The target is a helix-turn-helix transcriptional regulator from Oceanospirillales, and the sequence used here may be just one domain of it.

Target sequence: MNEPTNVQIINDNAGQPAFAVVPYSEWLKLSAHASDEALIPHEVVEIMVNKNVSLLSAWRRFKKLTQAEMGQRLNTTQAAVAQLEAVGNTPHEATLHRWANALNVSVDALRED

Starting binder, a nanobody: QVQLQESGGGLVQAGGSLRLSCAASGSISNAFALGWYRQAPGKQRELVAAIVSRNLTYYANSVKGRFTISRDNAANTVYLQMNSLKPEDTAVYYCNVRFPLGDGSFVDYWGQGTQVTVSS

Folding the sequences together gives this model.
Amino acid sequence: MNEPTNVQIINDNAGQPAFAVVPYSEWLKLSAHASDEALIPHEVVEIMVNKNVSLLSAWRRFKKLTQAEMGQRLNTTQAAVAQLEAVGNTPHEATLHRWANALNVSVDALRED
Amino acid sequence: QVQLQESGGGLVQAGGSLRLSCAASGSISNAFALGWYRQAPGKQRELVAAIVSRNLTYYANSVKGRFTISRDNAANTVYLQMNSLKPEDTAVYYCNVRFPLGDGSFVDYWGQGTQVTVSS
Repeated sequence: MNEPTNVQIINDNAGQPAFAVVPYSEWLKLSAHASDEALIPHEVVEIMVNKNVSLLSAWRRFKKLTQAEMGQRLNTTQAAVAQLEAVGNTPHEATLHRWANALNVSVDALRED
Repeated sequence: QVQLQESGGGLVQAGGSLRLSCAASGSISNAFALGWYRQAPGKQRELVAAIVSRNLTYYANSVKGRFTISRDNAANTVYLQMNSLKPEDTAVYYCNVRFPLGDGSFVDYWGQGTQVTVSS
């Protein structure tokens, strides 16, 4: 059961809850458990399992992009995309940031560790 | 070669719980995927739960919130905790471990299966 202490709720103009204010220490506890699942949609993990593909490939597929289209966003070739997203490949951090920008996702959502 | 042996199946009343275990004869720490599948009579085998990469989990919609997959790499064992069991969960449950081969392909190892029967 999630029971944050000293939570303040801020409502919007329609009287609906819009924000919750929690003590920073409580926020650290909550965010530590939520970060992995909140960043990576369940369907992306489903694609990884069903298609036997890396997290990068699963995200590209989830965004409905071909390797060629991803290459255009990254200013590279389809073959380079295929190599970068191969299972077992460990892209450099700079590469992960370029992919995150091209996919419009957090770079943390692209880490498989 | 990795051999997988499931245990923990049996007959249970609806609403009950079972914990399945899958003991591997070798290391599972570098597996691409660890999974539990099930096959009911007259149906195709379906994925129930998986751990993908190191820590990403997947659950079929029919079992979300009731089943929990976990692993113990030191014991080379995969678990499926099944709570709030329903007659629809009746099936043979199979453990699967999938390893990447260095050429982009994969190898799957399967257990022999363990029967889970949920009575109303």

Residues are numbered sequentially along each chain, not by an antibody scheme. The site on the target includes a helical stretch carrying His42, Val45, Glu46, Met48 and Val49, loop residues such as Ile40, Asn52 and Val87, and the chain's end around Glu112. The nanobody meets it with its three binding loops (CDR1, CDR2 and CDR3) and part of its framework. All structures and outcomes here are computed predictions, not measurements. Each trial edits the binder, building on the best design so far and being judged against it.

Q: What is the call on Y58S+P100L: keep, cut or indifferent?

A: Cut; predicted binding worsens. In CDR2, Tyr58 lies against the target's His42 and Glu46. The smaller serine hydrogen-bonds to His42 and touches Val45, but leaves Glu46. In CDR3, Leu100 reaches the target's Val87, which proline only grazes. The binder also shifts, and its Phe32 loses the target's Asn52 and Val87. Losing aromatic packing may be the cost, though the edits cannot be judged separately.

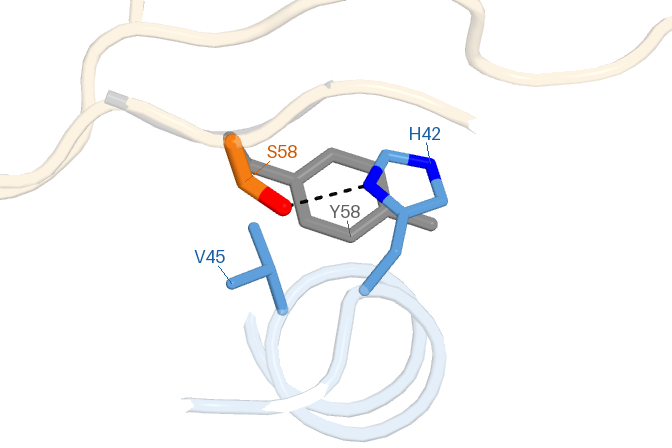
Y58S near the target's His42 and Val45, with the old binder laid onto the new pose, the old side chain gray, the new one orange and target residues blue. These views use one predicted model apiece and draw its polar contacts as dashes; the discussion ignores those that don't recur across predictions.

Q: Is binding predicted to be preserved, improved or reduced following Y58P?

A: Greatly reduced. The prediction no longer places the binder reliably, so new contacts cannot be read. Proline removes the aromatic ring that rests on the target's His42 and Glu46, and its restricted backbone may also distort this part of CDR2.

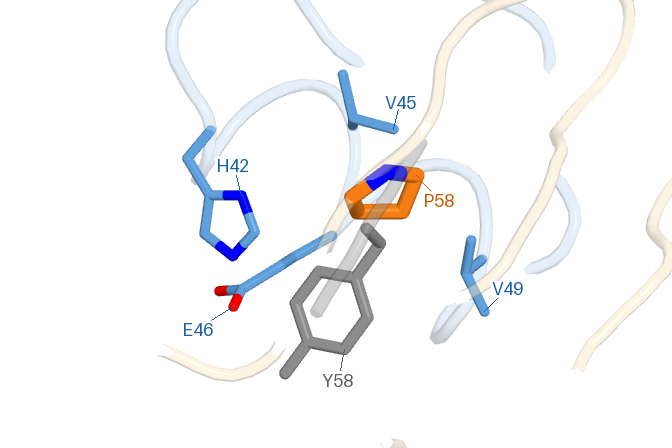
Y58P with the target's His42, Val45, Glu46 and Val49.

Q: Might the P100V variant be expected to bind more poorly?

A: No; binding should be similar. Valine turns a glancing touch on the target's Val87 into proper hydrophobic packing, and the binder's Arg54 gains a salt bridge to the target's Asp113. These additions bring no clear benefit, so the starting design stays.

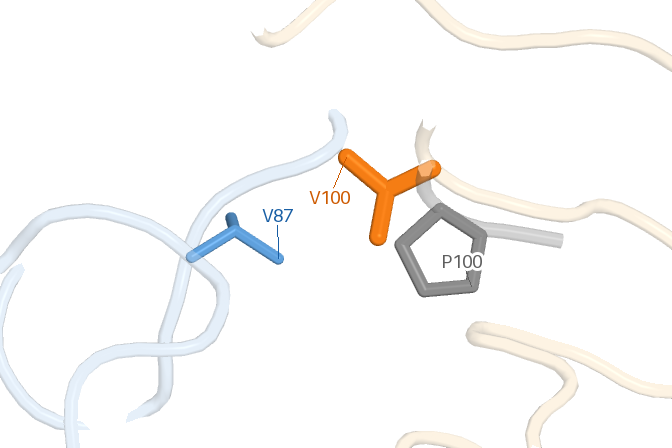
P100V beside the target's Val87.

Q: Keep, cut or indifferent for R98Y?

A: Cut; modelled binding weakens. Arg98, in CDR3, hydrogen-bonds to the target's Asn52 and to the backbone of its Val49. Tyrosine still bonds to and rests against Asn52 but misses Val49, and the binder's Phe106 loses Asn52. Arginine's flexibility and multiple hydrogen-bond donors probably suit this polar spot better than a rigid ring.

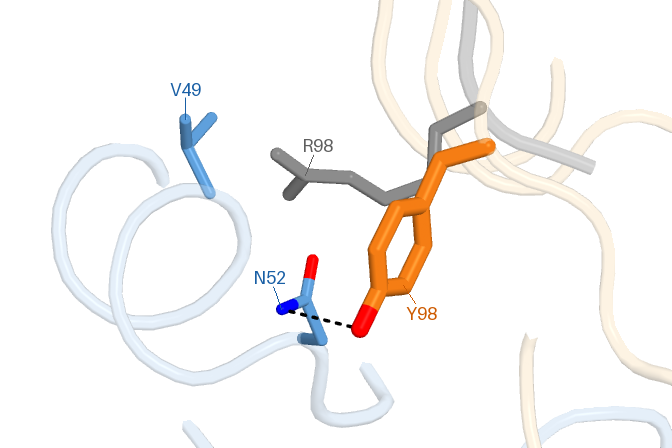
R98Y with the target's Val49 and Asn52.

Q: Does S53R preserve, improve or reduce predicted binding?

A: It roughly preserves it. Ser53, in CDR2, hydrogen-bonds to the backbone of the target's Glu112, whereas arginine only brushes that residue. Meanwhile the binder's Arg54 picks up a salt bridge to the target's Asp36 and packing against Ile40. The loss and gains may cancel, and the edit is not carried forward.

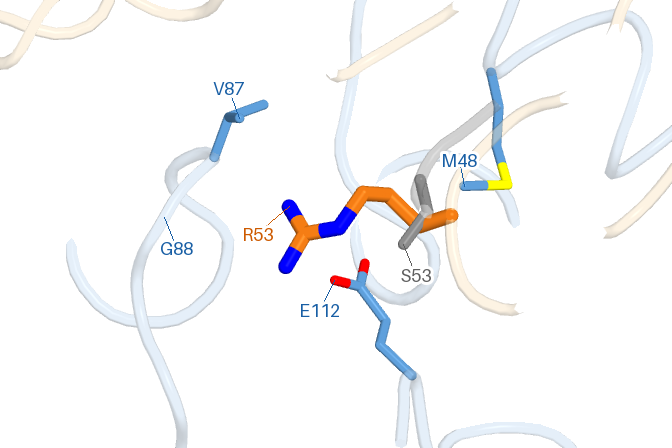
S53R among the target's Met48, Val87, Gly88 and Glu112.

Q: Would S53P+P100V be expected to bind more poorly?

A: No; it should bind better, and it becomes the best design so far. Pro53 trades serine's hydrogen bond for packing against the target's Met48 and Glu112, and the neighbouring Arg54 settles onto the target's Ile40. Val100 again meets the target's Val87. Since P100V alone changes little, the proline probably supplies the gain, by itself or in concert with the valine. Its ring offers a compact nonpolar surface and may steady CDR2. Both edits are carried forward.

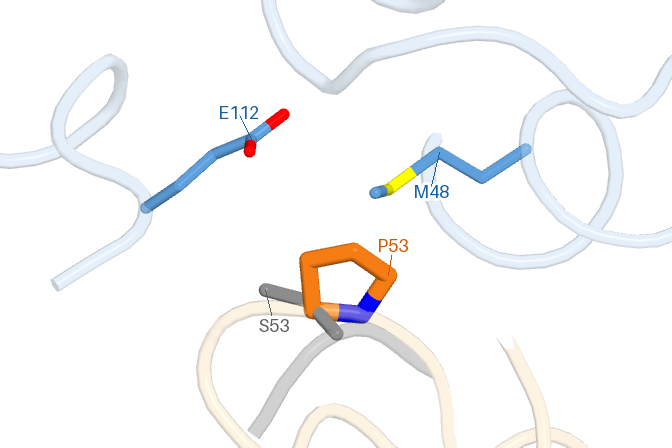
S53P with the target's Met48 and Glu112.

Q: What is the call on P53G: keep, cut or indifferent?

A: Cut; predicted binding declines. With no side chain, glycine leaves the target's Met48 and hardly reaches Glu112. The binder's Leu56 picks up Met48, but Arg54 loses the target's Ile40 and its hydrogen bonds to the backbone of Asp108 and Arg111. This fits the idea that proline both fills space and positions its neighbour.

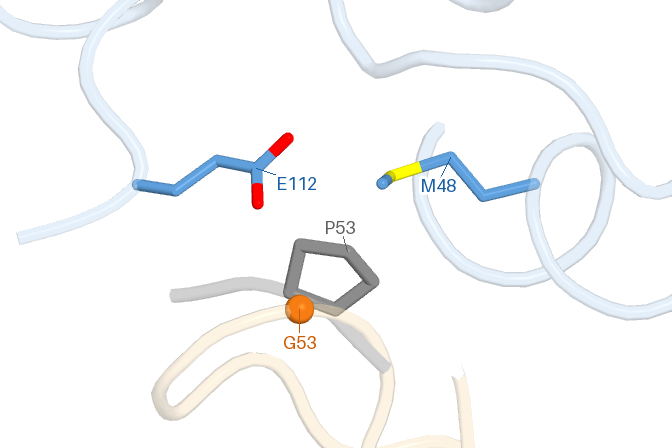
P53G with the target's Met48 and Glu112.

Q: Is modelled binding preserved, improved or reduced with P53V+Y58W?

A: Reduced. Val53 keeps proline's contacts with the target's Met48 and Glu112. Trp58 holds on to the target's His42 and Glu46, adds a hydrogen bond to His42, and exchanges Val49 for Val45. However, the binder's Val52 also comes off Val49, and its Arg54 leaves Ile40. A bulkier ring or a less constrained loop could disturb the fit; this trial cannot say which.

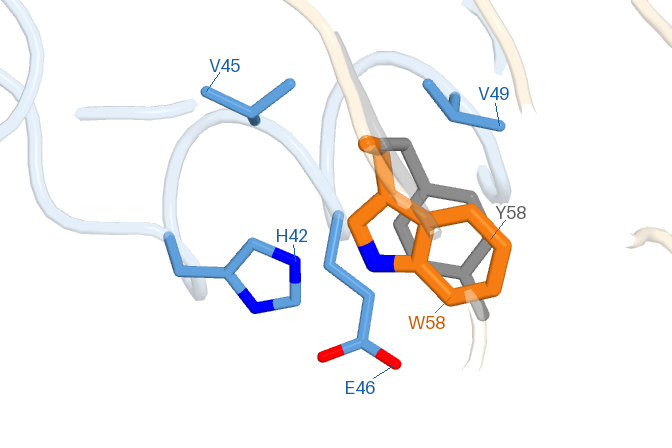
Y58W with the target's His42, Val45, Glu46 and Val49.

Q: Might P53Q be expected to bind more poorly?

A: Yes, much poorer binding is expected. Glutamine still lies against the target's Met48 but gives up Glu112. The binder's Ala50 loses the target's Val49, and Arg54 loses Ile40 and the backbone of Asp108. Leu56 of the binder gains Met48, yet the long, flexible glutamine seems unable to hold CDR2 as proline does.

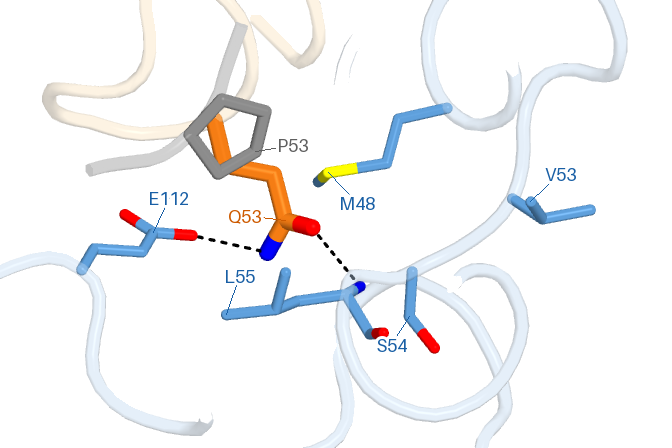
P53Q among the target's Met48, Val53, Leu55 and Glu112.

Q: Keep, cut or indifferent for F32L+P53T?

A: Cut; predicted binding falls sharply. In CDR1, Phe32 spans the target's Asn52 and Val87, while leucine reaches only Val87. Thr53 retains the packing on the target's Met48 and Glu112 and even adds a hydrogen bond to the Glu112 backbone. The missing aromatic ring, the loss of proline's rigidity, or both could be responsible.

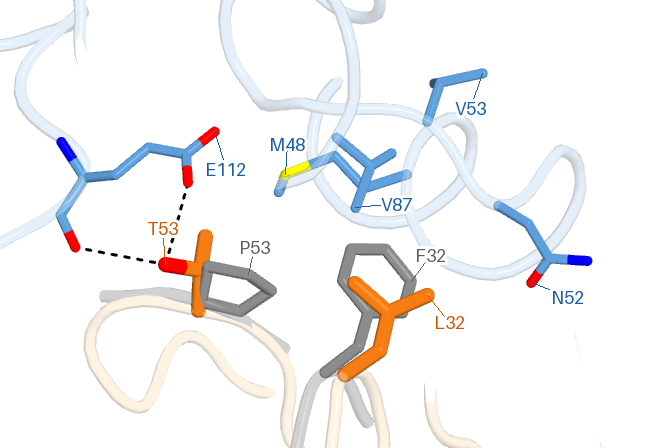
F32L+P53T with the target's Met48, Asn52, Val53, Val87 and Glu112.

Q: Is binding predicted to be preserved, improved or reduced following T57Y?

A: Greatly reduced. Threonine and tyrosine alike make only marginal contact with the target's His42 and Val45 from this CDR2 position. Elsewhere, the binder's Phe32 slips off the target's Asn52. The contacts do not explain so large a drop.

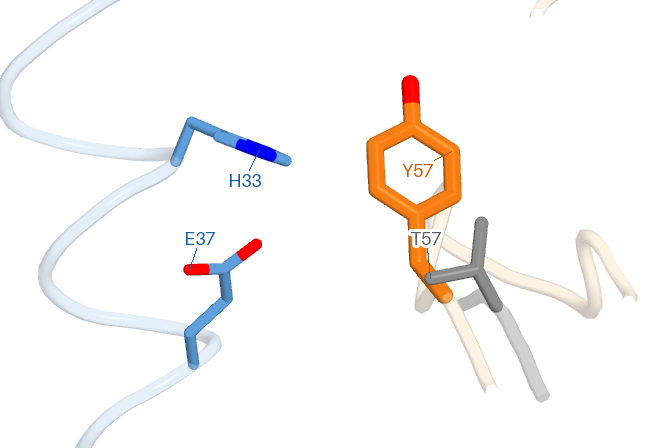
T57Y with the target's His33 and Glu37.

Q: Would the P53R variant be expected to bind more poorly?

A: Yes, poorer binding is expected. Arginine forms a salt bridge with the target's Glu112 but gives up proline's packing there and on Met48. The binder's Arg54 and Leu56 gain the target's Arg111 and Asp36, respectively. An exposed charge pair apparently does not replace the snug ring, which agrees with arginine merely matching serine earlier.

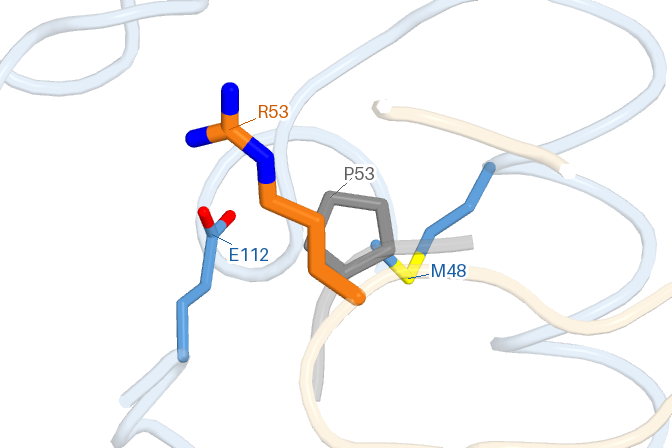
P53R with the target's Met48 and Glu112.

Q: With Pro53 and Val100 now in the binder, what is the call on R98Y: keep, cut or indifferent?

A: Cut; modelled binding is far weaker. Here Arg98 both hydrogen-bonds to and rests on the target's Asn52, and tyrosine scarcely reaches it. In the starting design tyrosine at least kept that bond, which may be why the same edit costs more now.

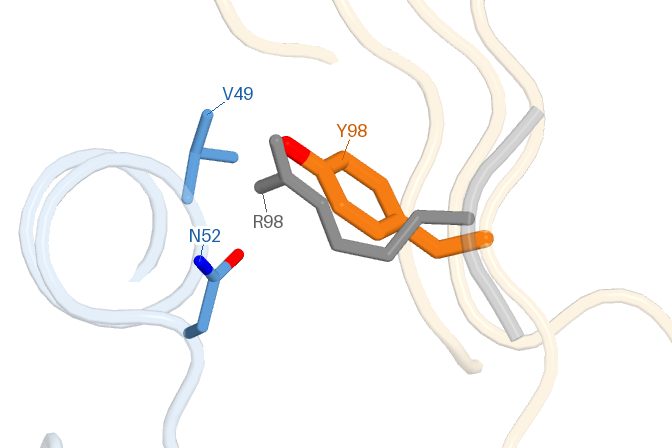
R98Y with the target's Val49 and Asn52.

Q: Does R54K+F106G preserve, improve or reduce predicted binding?

A: It roughly preserves it. Like arginine, Lys54 lies on the target's Ile40 and Glu112 and hydrogen-bonds to the backbone of Asp108 and Arg111. It loses the Asp36 salt bridge and the backbone pairing with Glu112, but adds packing on Leu55 and Arg111. In CDR3, Gly106 abandons phenylalanine's contacts with the target's Asn52 and Val87, while the binder's Val100 picks up Asn52. Lysine appears to do arginine's main job, and Phe106 may be dispensable, although opposing effects could be cancelling. Neither edit is kept.

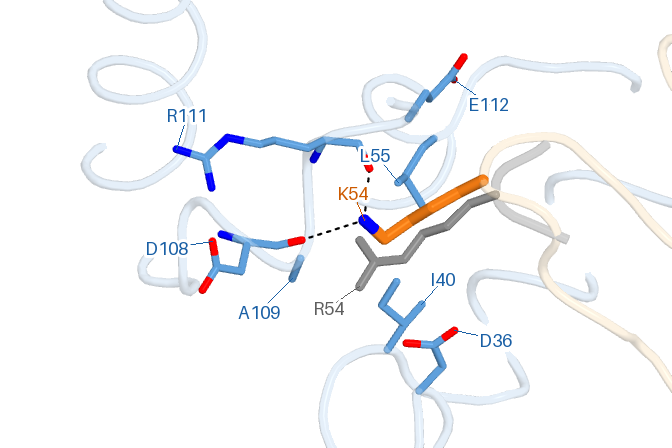
R54K among the target's Asp36, Ile40, Leu55, Asp108, Arg111 and Glu112.

Q: Might A33K be expected to bind more poorly?

A: No; it should bind better, and the edit is carried forward. Ala33, in CDR1, has no consistent contact with the target. Lysine is long enough to hydrogen-bond to the target's Asn52 and the backbone of Val49, where an exposed carbonyl near the helix end would welcome a positive donor. These bonds appear to outweigh the packing lost by the binder's Leu47 on Val49 and its Arg98 on Asn52.

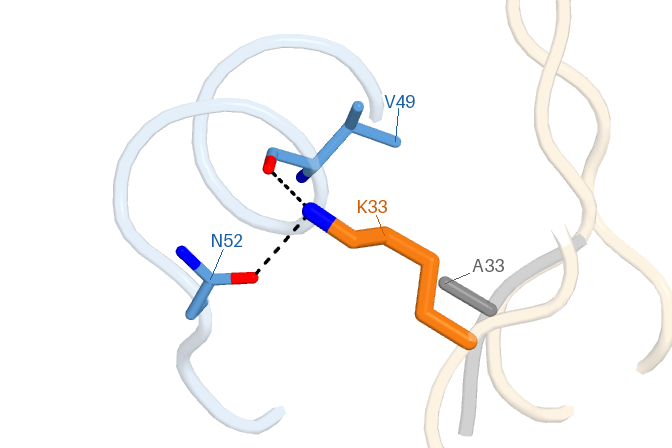
A33K with the target's Val49 and Asn52.

Q: Keep, cut or indifferent for L56A?

A: Cut; predicted binding drops steeply. Leu56, in CDR2, bridges the target's Ile40 and Val45, and alanine reaches only Val45. The binder's Arg54 gains packing on the target's Arg111, but that seems poor compensation for leaving a hydrophobic patch underfilled.

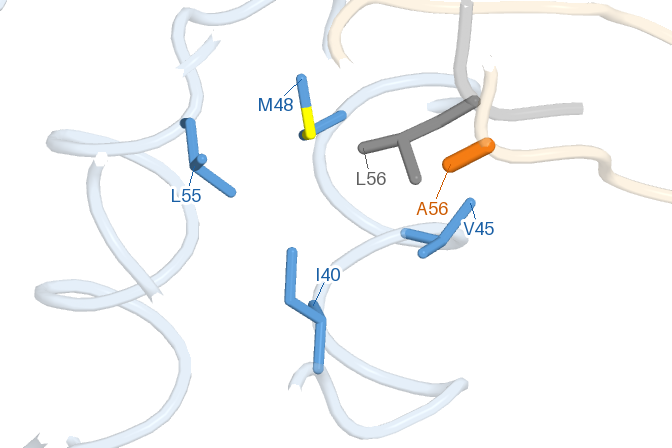
L56A among the target's Ile40, Val45, Met48 and Leu55.

The best design overall is A33K+S53P+P100V. It is predicted to bind far better than the starting nanobody, with a confidently modelled interface.

Final sequence: QVQLQESGGGLVQAGGSLRLSCAASGSISNAFKLGWYRQAPGKQRELVAAIVPRNLTYYANSVKGRFTISRDNAANTVYLQMNSLKPEDTAVYYCNVRFVLGDGSFVDYWGQGTQVTVSS

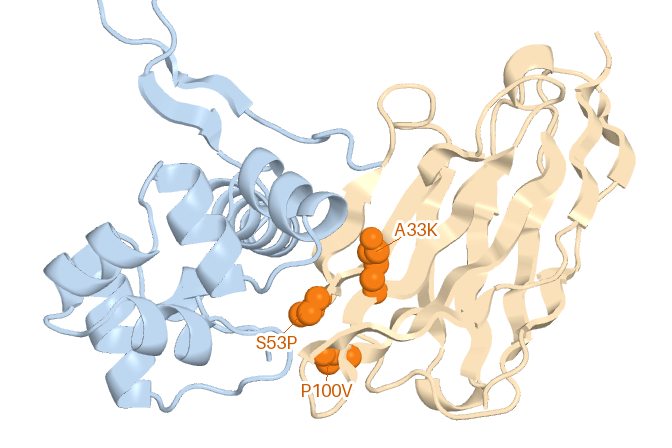
The whole final complex, with the target pale blue, the binder pale orange and the side chains that differ from the start as orange spheres.

The predictions favor a binder that covers the target's hydrophobic Ile40, Val45, Met48 and Val49 with a closely fitted CDR2. That means proline at binder position 53, a leucine-sized nonpolar group at 56 and tyrosine at 58, with Ala50 and Val52 alongside. A long, positive side chain at binder position 54 reaches the target's backbone at Asp108 and Arg111.

Around the target's Asn52, they favor long hydrogen-bond donors, namely the binder's Lys33 and Arg98. The binder's Phe32 and Val100 cover the target's Val87, though the valine alone brings no clear gain and the evidence for Phe32 comes from a paired edit.

They disfavor replacing the binder's Pro53, even to gain a salt bridge, as well as shrinking Leu56, putting proline at 58, or putting tyrosine at 57 or 98. An added contact helps little if the surrounding fit is lost.